# Side-chain replacements in a nanobody against a bacterial four-helix bundle protein

The starting design was a 112-residue nanobody (VHH) that sat against the helices of a bacterial four-helix bundle protein. All structures and effects on binding described here were computed from predictions of the interface, not measured.

Target sequence: MNTVRSYKDLIVWQKSIDLVVLVYAATKQFPSDERFGLSSQMQRASVSIAANIAEGHGRGTRSDYAHFLDMANGSVAEVETILTIARKLSHCSSEQCSTIEKQLSEIGKMLGVLRAKLRPRA

Starting nanobody: EVQLVESGGGLVQAGGSLRLSCVASGITFDLIAMAWYRQPPGNERDWVATILLDLTFYADSVKGRFTVSRDNAKNTLYLQMNSLEPEDTATYYCWDWSRKIWGQGTLVTVSS

Modelled complex:
């Protein structure tokens, strides 16, 4: 890829888009009582991961970029928490929950690697 | 079977405009995340734009000139291309993130 922008080349951004798709598919199966509760919260948090990665990449300083990656990590934790709740309430199948958990784990690891590269220079 | 069909390509003079369409057919589905890519002659496929729900993202080379949008009622993704330059000459493809499928492409040729 000779001319693709770097954040679009980032595997983590691509995986975060995939995660949003998985979250929307899973939350479609949640009870209708969750429409404005867990479904909405999980969907919003998953979109925030992708949005924060893209926003941070567009910033002009390493400090701003790191800040947005930290916010993306916070959104990963939020989706993880909501997924744990949804699993305990039996809102998603074990298979769907496991697929989302694996994707979240990969995203978290990739964000950690990227964040470490933005450490202040000594 | 779900298919993506692009249309709207053609020959246009530099400075001109085109609007590309990508119609998803087969089954009704959510158009959560869709993208446009392009493949210039003799080169690899390059990312152009993504639409994720209400959010849009653009390659630096097209910002301010191209606009991605969609009509969920028609299962259609659009790419409005303004101020076209010869460097925009490429086959343009749409991409569905949910199904991991490409369209067949539509050729855009921009003459100087």
């Amino acid at each position: 890829m000779n001319t693709v922008r770097s954040y679009k080349d980032l595997i983590v951004w691509q995986k975060s888009i995939d995660l949003v798709v998985l979250v929307y598919a899973a939350t479609k199966q949640f009870p209708s009582d969750e429409r404005f509760g867990l479904s909405s919260q999980m969907q919003r948090a998953s979109v925030s991961i992708a949005a924060n990665i893209a926003e941070g990449h567009g910033r002009g300083t390493r400090s701003d970029y790191a800040h947005f990656l930290d916010m993306a990590n916070g959104s990963v934790a939020e989706v993880e928490t909501i997924l744990t709740i949804a699993r305990k309430l039996s809102h998603c199948s074990s298979e769907q929950c496991s697929t989302i958990e694996k994707q979240l784990s990969e995203i978290g690891k990739m964000l950690g690697v990227l964040r470490a590269k933005l450490r202040p220079r000594a | 079977e779900v298919q993506l069909v692009e249309s709207g390509g053609g020959l246009v003079q530099a400075g001109g405009s085109l609007r590309l369409s990508c119609v998803a057919s087969g089954i009704t589905f959510d158009l959560i995340a869709m993208a446009w890519y392009r493949q210039p002659p003799g080169n690899e496929r390059d990312w152009v734009a993504t639409i994720l729900l209400d959010l849009t993202f653009y390659a630096d080379s097209v910002k301010g000139r191209f606009t991605v949008s969609r009509d969920n009622a028609k299962n259609t993704l659009y790419l409005q291309m303004n101020s076209l330059e010869p460097e925009d000459t490429a086959t343009y493809y749409c991409w569905d993130w949910s199904r991991k499928i490409w369209g067949q492409g539509t050729l855009v040729t921009v003459s100087s």

Numbering is sequential along each chain and follows no antibody scheme. In CDR2, Thr50 lay against target Trp13, Leu52 against target Val20, and Phe57 against target Tyr7, Trp13 and Ala54. Leu53 of that loop and Ile32 of CDR1 shared target Tyr24. In CDR3, Trp97 covered target Gln14 and Ile17, and Lys100 formed a salt bridge with target Asp18. Framework Trp47 rested on target Lys8.

Each mutant was made from, and compared with, the best nanobody so far, called the working design. All replacements were in the binder.

## CDR3

With tryptophan 97 to phenylalanine and serine 98 to aspartate, the binder was predicted to grip the target about as well as before. The smaller ring still covered target Gln14 and Ile17, Asp98 settled against target Val21, which serine had only grazed, and framework Tyr37 gained a hydrogen bond to target Gln14. These contacts brought no net benefit, perhaps because a carboxylate is a poor partner for valine, and the starting design was retained.

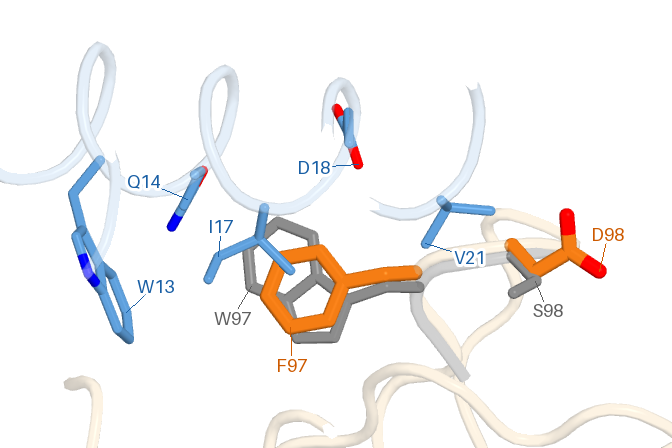
Tryptophan 97 to phenylalanine and serine 98 to aspartate, with old side chains gray, new ones orange, and target residues, including Gln14, Ile17 and Val21, blue. Each close-up shows one of several predicted models, with close polar atoms joined by dashes; the description keeps to bonds found in a majority of the models.

For tryptophan 97 to phenylalanine paired with arginine 99 to histidine, the prediction was better binding. Phe97 kept target Ile17 but gave up target Gln14, and neither residue at position 99 touched the target consistently. The contacts did not explain the gain. This mutant became the working design.

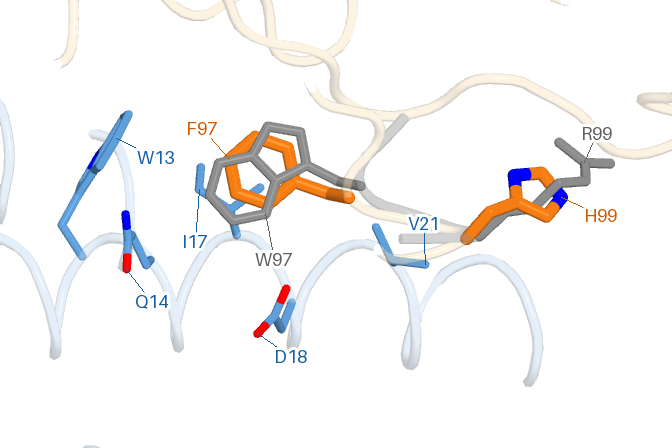
Tryptophan 97 to phenylalanine and arginine 99 to histidine, shown with target Gln14, Ile17 and Asp18.

## CDR2 and the loops beside it

As far as predicted binding went, alanine 33 to proline with phenylalanine 57 to asparagine was highly detrimental. Ala33 had brushed target Ile17, while Phe57 had covered target Trp13, Ala51 and Ala54. The mutant could not be placed reliably on the target. A small polar amide may have left that patch uncovered, or proline may have distorted CDR1.

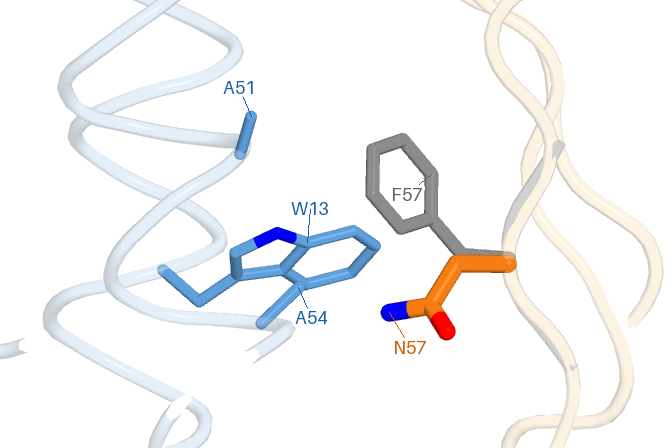
Phenylalanine 57 to asparagine, overlaid on the earlier pose beside target Trp13, Ala51 and Ala54.

Within CDR2, changing leucine 52 to phenylalanine and leucine 53 to methionine sharply decreased predicted affinity. Leu52 had fitted against target Ile17 and Val20, and Leu53 against target Tyr24. No dependable pose emerged. Both replacements were nonpolar, which suggested that shape mattered here as well as hydrophobicity.

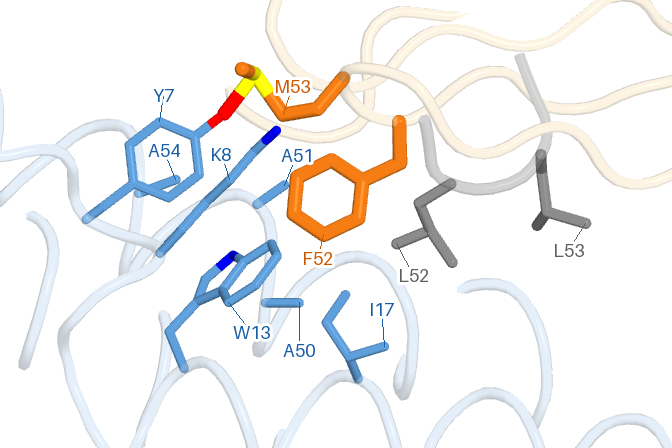
Leucine 52 to phenylalanine and leucine 53 to methionine, with target residues including Trp13, Ile17 and Ala50.

In the mutant carrying threonine 50 to leucine and serine 98 to tyrosine, the modelled interaction was far weaker than in the working design. Thr50 had sat against target Trp13, and Ser98 at the edge of target Val21. Either larger side chain could have crowded the interface, although the new geometry was too uncertain to show this.

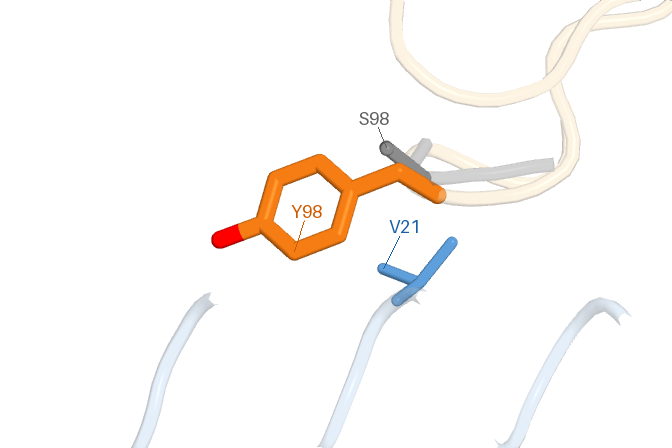
Serine 98 to tyrosine, overlaid on the earlier pose near target Val21.

The mutant with isoleucine 32 to tyrosine and leucine 52 to isoleucine was expected to associate much less readily. Ile32 had contacted target Val21 and Tyr24, next to Leu52 on target Ile17 and Val20. The mutant had no clear placement. A bulky phenol, or branching closer to the backbone at position 52, may have spoiled the fit along this helix.

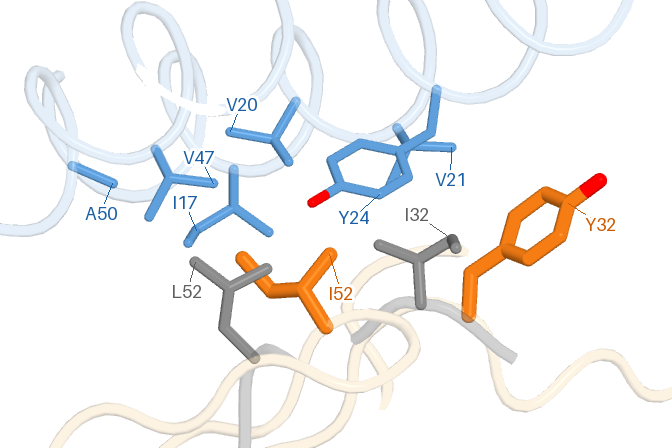
Isoleucine 32 to tyrosine and leucine 52 to isoleucine, with target Ile17, Val20, Val21 and Tyr24.

With isoleucine 32 to threonine and phenylalanine 57 to glycine, the predicted grip was far worse, and the pose was unresolved. Threonine offered less nonpolar surface to target Val21 and Tyr24, and glycine had no side chain to lay on target Trp13, Ala51 and Ala54. Either loss could have been responsible.

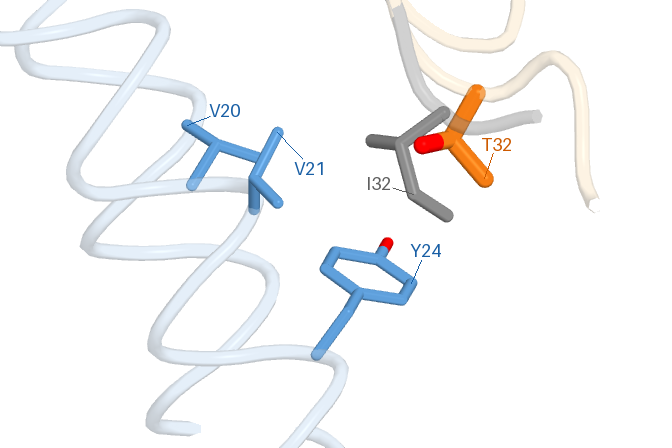
Isoleucine 32 to threonine, overlaid on the earlier pose beside target Val20, Val21 and Tyr24.

For leucine 52 to phenylalanine with leucine 55 to valine, the computed result was much poorer binding, with no trustworthy pose. Leu55 had only skimmed target Val47 and Ala51, whereas Leu52 had been seated on target Ile17 and Val20. Both mutants with Phe52 had now fared badly, suggesting that the ring was too large, though it was never tested alone.

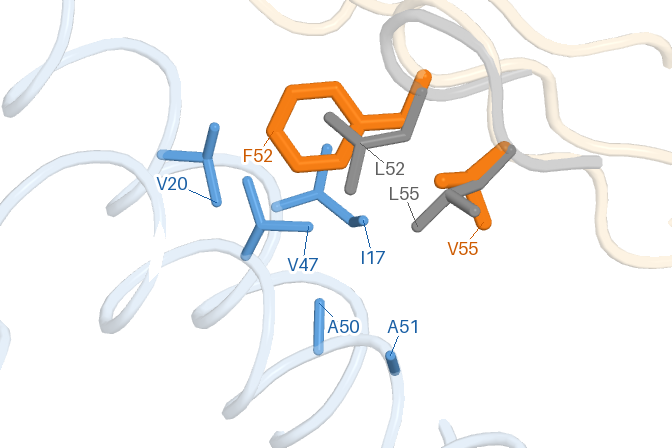
Leucine 52 to phenylalanine and leucine 55 to valine, overlaid on the earlier pose with target Ile17, Val20 and Val47.

In terms of predicted binding, threonine 50 to serine with leucine 55 to phenylalanine was very damaging, and the new contacts could not be established. Serine removed a methyl group from the side chain touching target Trp13, while phenylalanine added bulk near target Val47 and Ala51. This mutant alone could not separate the two effects.

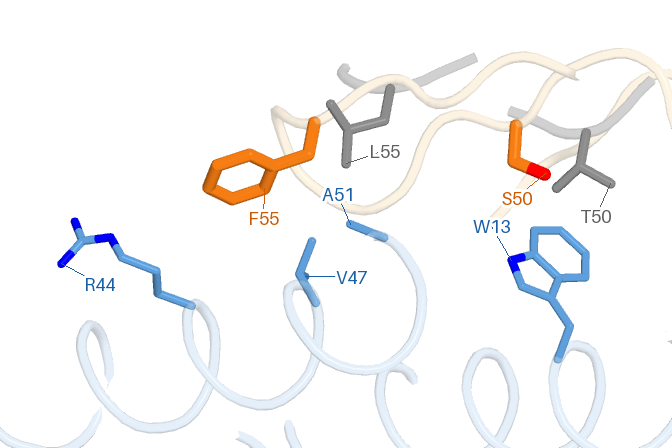
Threonine 50 to serine and leucine 55 to phenylalanine, with target Trp13, Arg44, Val47 and Ala51.

Changing phenylalanine 29 to aspartate and leucine 55 to phenylalanine left predicted affinity about the same. Position 29 had no lasting contact before or after, Phe55 leaned more fully on target Val47, and framework Trp47 picked up target Leu10. Phe55 could thus be accommodated, making Ser50 the likelier problem in the previous mutant. The working design stayed unchanged.

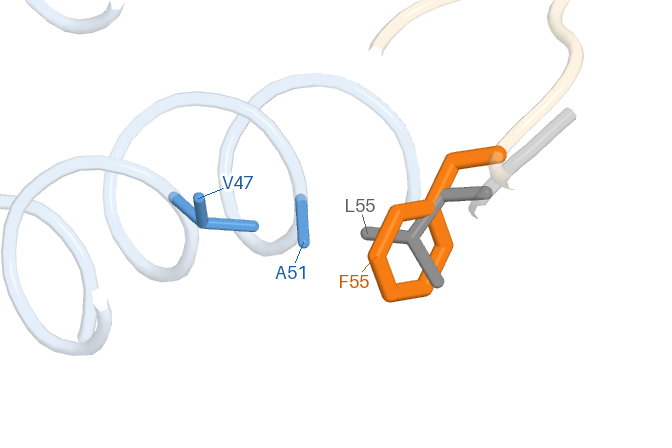
Leucine 55 to phenylalanine beside target Val47 and Ala51.

In the mutant with leucine 52 to valine and leucine 55 to methionine, the modelled interaction was weaker. Val52 kept target Ile17 but no longer reached target Val20, and binder Ile32 lost target Val21. Contacts from Met55 to target Val47 and from framework Trp47 to target Leu10 apparently did not make up for the looser fit on those two neighbouring valines.

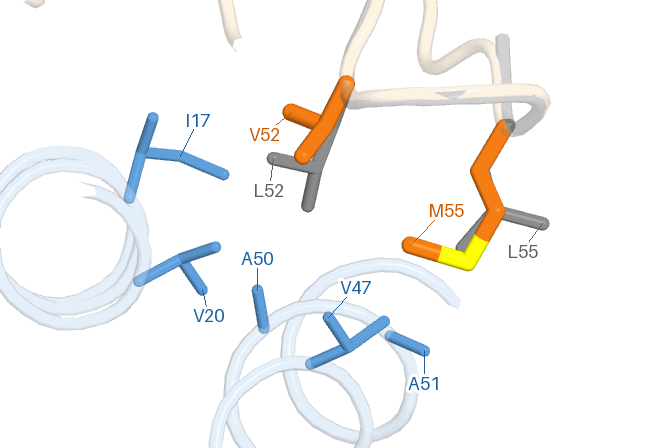
Leucine 52 to valine and leucine 55 to methionine, with target Ile17, Val20 and Val47.

A binder carrying aspartate 30 to glutamate and phenylalanine 57 to tryptophan was expected to associate far less readily, and its position was uncertain. Asp30 had formed a salt bridge with target Lys28. Both replacements preserved chemical character but added size, which may have misaligned that bridge or crowded target Trp13, Ala51 and Ala54.

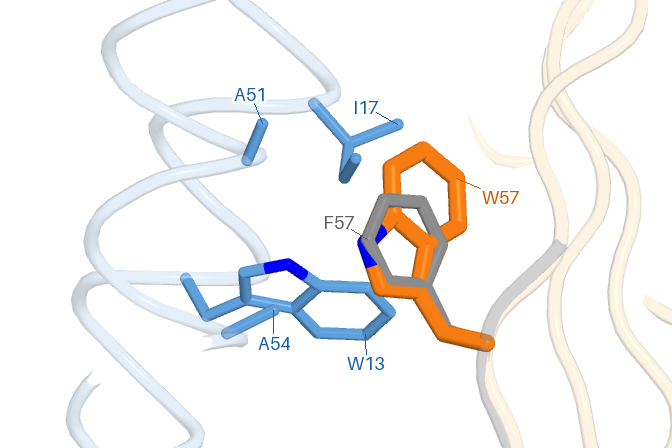
Phenylalanine 57 to tryptophan, overlaid on the earlier pose with target Trp13, Ile17, Ala51 and Ala54.

With aspartate 30 to alanine and phenylalanine 57 to glycine, the binder was predicted to hold the target less well, again without a reliable pose. Alanine could not pair with target Lys28, and glycine removed the ring from target Trp13. Every replacement of Phe57, smaller or larger, had accompanied a decline, consistent with a site sized for phenylalanine.

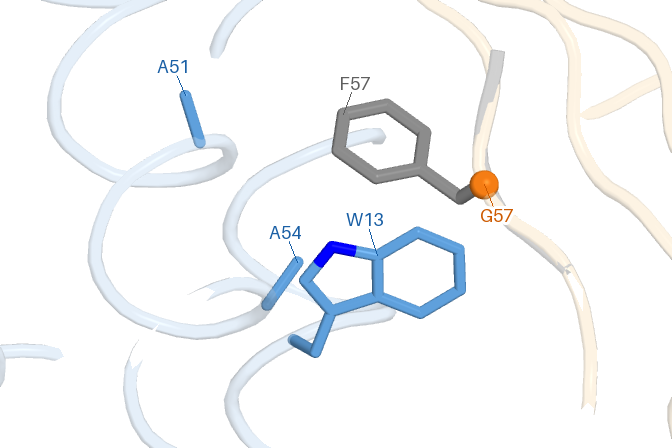
Phenylalanine 57 to glycine, overlaid on the earlier pose near target Trp13, Ala51 and Ala54.

## Along the target helix from Trp13 to Lys28

For phenylalanine 29 to aspartate with serine 98 to threonine, the prediction was improved binding. Thr98 pressed against target Val21, which serine had scarcely reached, and framework Trp47 gained target Leu10. Position 29 still had no stable partner. Since Asp29 and the Trp47 contact had also appeared in a neutral mutant, threonine's extra methyl group was a plausible but unproven cause. Both replacements entered the working design.

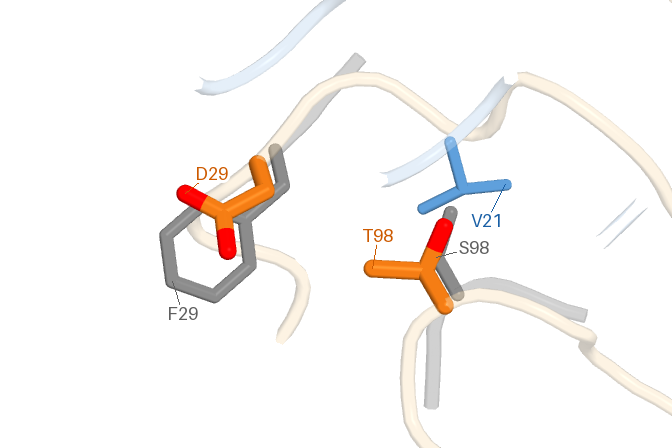
Serine 98 to threonine and phenylalanine 29 to aspartate, shown with target Val21.

As for predicted binding, leucine 52 to alanine with phenylalanine 97 to tyrosine was strongly detrimental, leaving no well-defined complex. Both original residues had touched target Ile17, and Leu52 had also reached target Val20. Alanine may have opened a gap there, while the effect of the added hydroxyl could not be read from this pair.

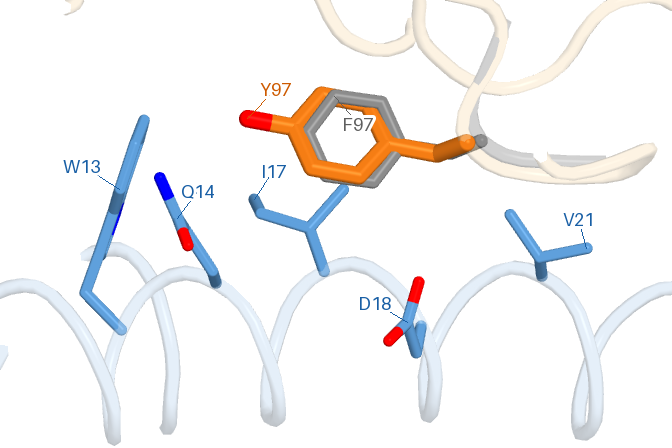
Phenylalanine 97 to tyrosine, overlaid on the earlier pose with target Gln14, Ile17 and Asp18.

Changing leucine 53 to tryptophan and phenylalanine 97 to glutamine greatly lowered computed affinity, and the binder could not be positioned with confidence. Leu53 had lain against target Tyr24, where an indole may have been too bulky. Glutamine, flexible and polar, was probably a poor substitute for a ring on target Ile17.

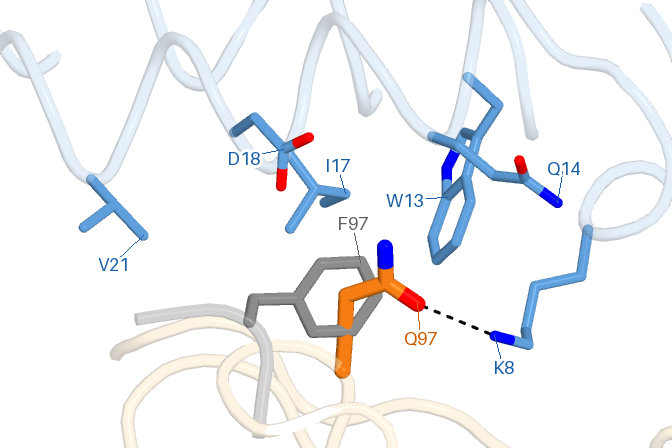
Phenylalanine 97 to glutamine, with target residues including Trp13, Gln14 and Ile17.

In the mutant with phenylalanine 97 to tyrosine and histidine 99 to arginine, the predicted interaction was stronger than in the working design. Tyr97 kept target Ile17 and added both packing and a hydrogen bond with target Gln14, as suits a ring with a polar tip. Position 99, back to its starting residue, still made no steady contact, so tyrosine seemed the likelier contributor. This also pointed to Ala52 as the problem in the earlier Tyr97 mutant. Both replacements were carried forward.

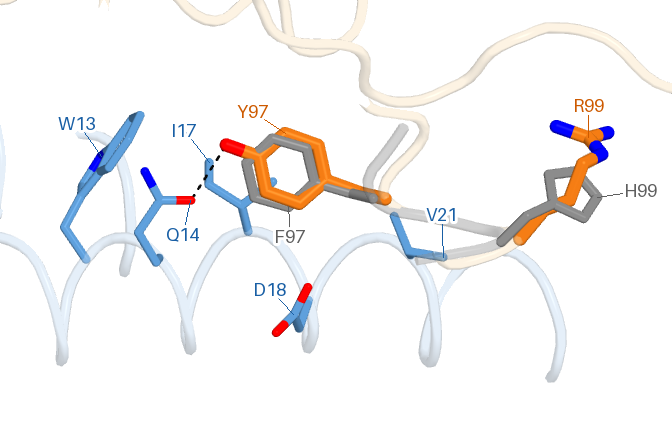
Phenylalanine 97 to tyrosine and histidine 99 to arginine, with target Gln14, Ile17 and Asp18.

The mutant with leucine 55 to methionine and lysine 100 to alanine was expected to associate much less readily, and had no credible pose. Leu55 had merely brushed target Val47, whereas Lys100 had paired with target Asp18. An earlier Met55 mutant had kept a defined pose, so loss of the salt bridge was the more probable cause.

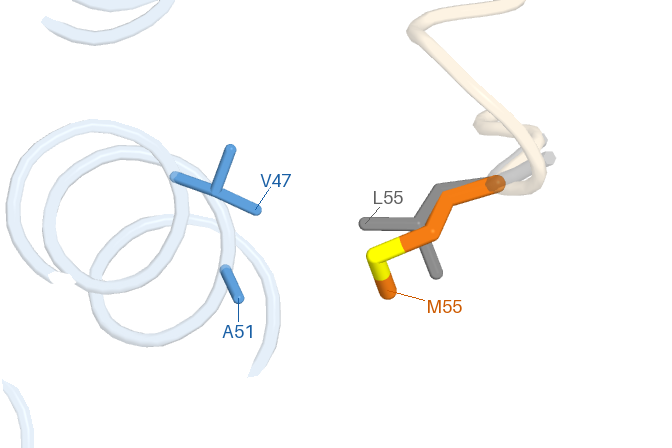
Leucine 55 to methionine, overlaid on the earlier pose beside target Val47 and Ala51.

With isoleucine 32 to aspartate and threonine 50 to proline, the modelled grip was far worse and the placement unclear. Ile32 had rested on target Val21, an unfavorable neighbour for a charge, and Thr50 on target Trp13. Proline, lacking a backbone amide hydrogen, may also have disturbed the strand leading into CDR2.

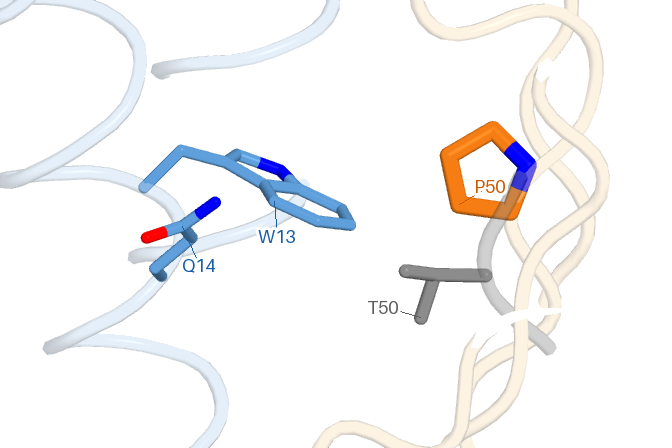
Threonine 50 to proline, shown with target Trp13 and Gln14.

## The whole interface

The best design combined phenylalanine 29 to aspartate, tryptophan 97 to tyrosine and serine 98 to threonine. It was predicted to bind far better than the start, with moderate confidence in its interface. In this complex, binder Asp29 formed a salt bridge with target Lys28, and framework Tyr37 hydrogen-bonded to target Gln14.

Final nanobody: EVQLVESGGGLVQAGGSLRLSCVASGITDDLIAMAWYRQPPGNERDWVATILLDLTFYADSVKGRFTVSRDNAKNTLYLQMNSLEPEDTATYYCWDYTRKIWGQGTLVTVSS

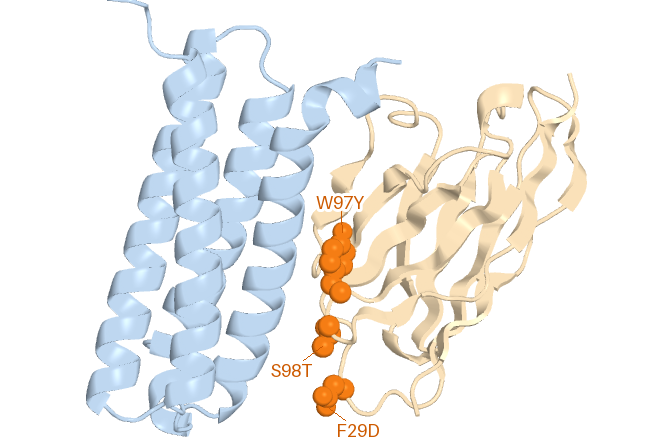
The final complex, with the target pale blue, the binder pale orange, and side chains that differ from the start as orange spheres.

The predictions favored closely sized side chains along the target's nonpolar stripe: binder Trp47, Thr50 and Phe57 around target Trp13, binder Leu52 across target Ile17 and Val20, binder Ile32 and Thr98 on target Val21, and binder Leu53 on target Tyr24. Beside that stripe they favored polar partners, with a tyrosine at binder position 97 for target Gln14, a lysine at position 100 for target Asp18, and a CDR1 aspartate near target Lys28.

Because replacements came in pairs, these preferences remained inferences. The predictions argued against resizing or reshaping binder positions 50, 52 and 57, making position 32 polar, introducing proline at 33 or 50, and removing the ring at 97 or the charge at 100. Closer contact with target Val47 brought no predicted gain, so the favored approach was to preserve the CDR2 fit and refine CDR3 by as little as a methyl or hydroxyl group.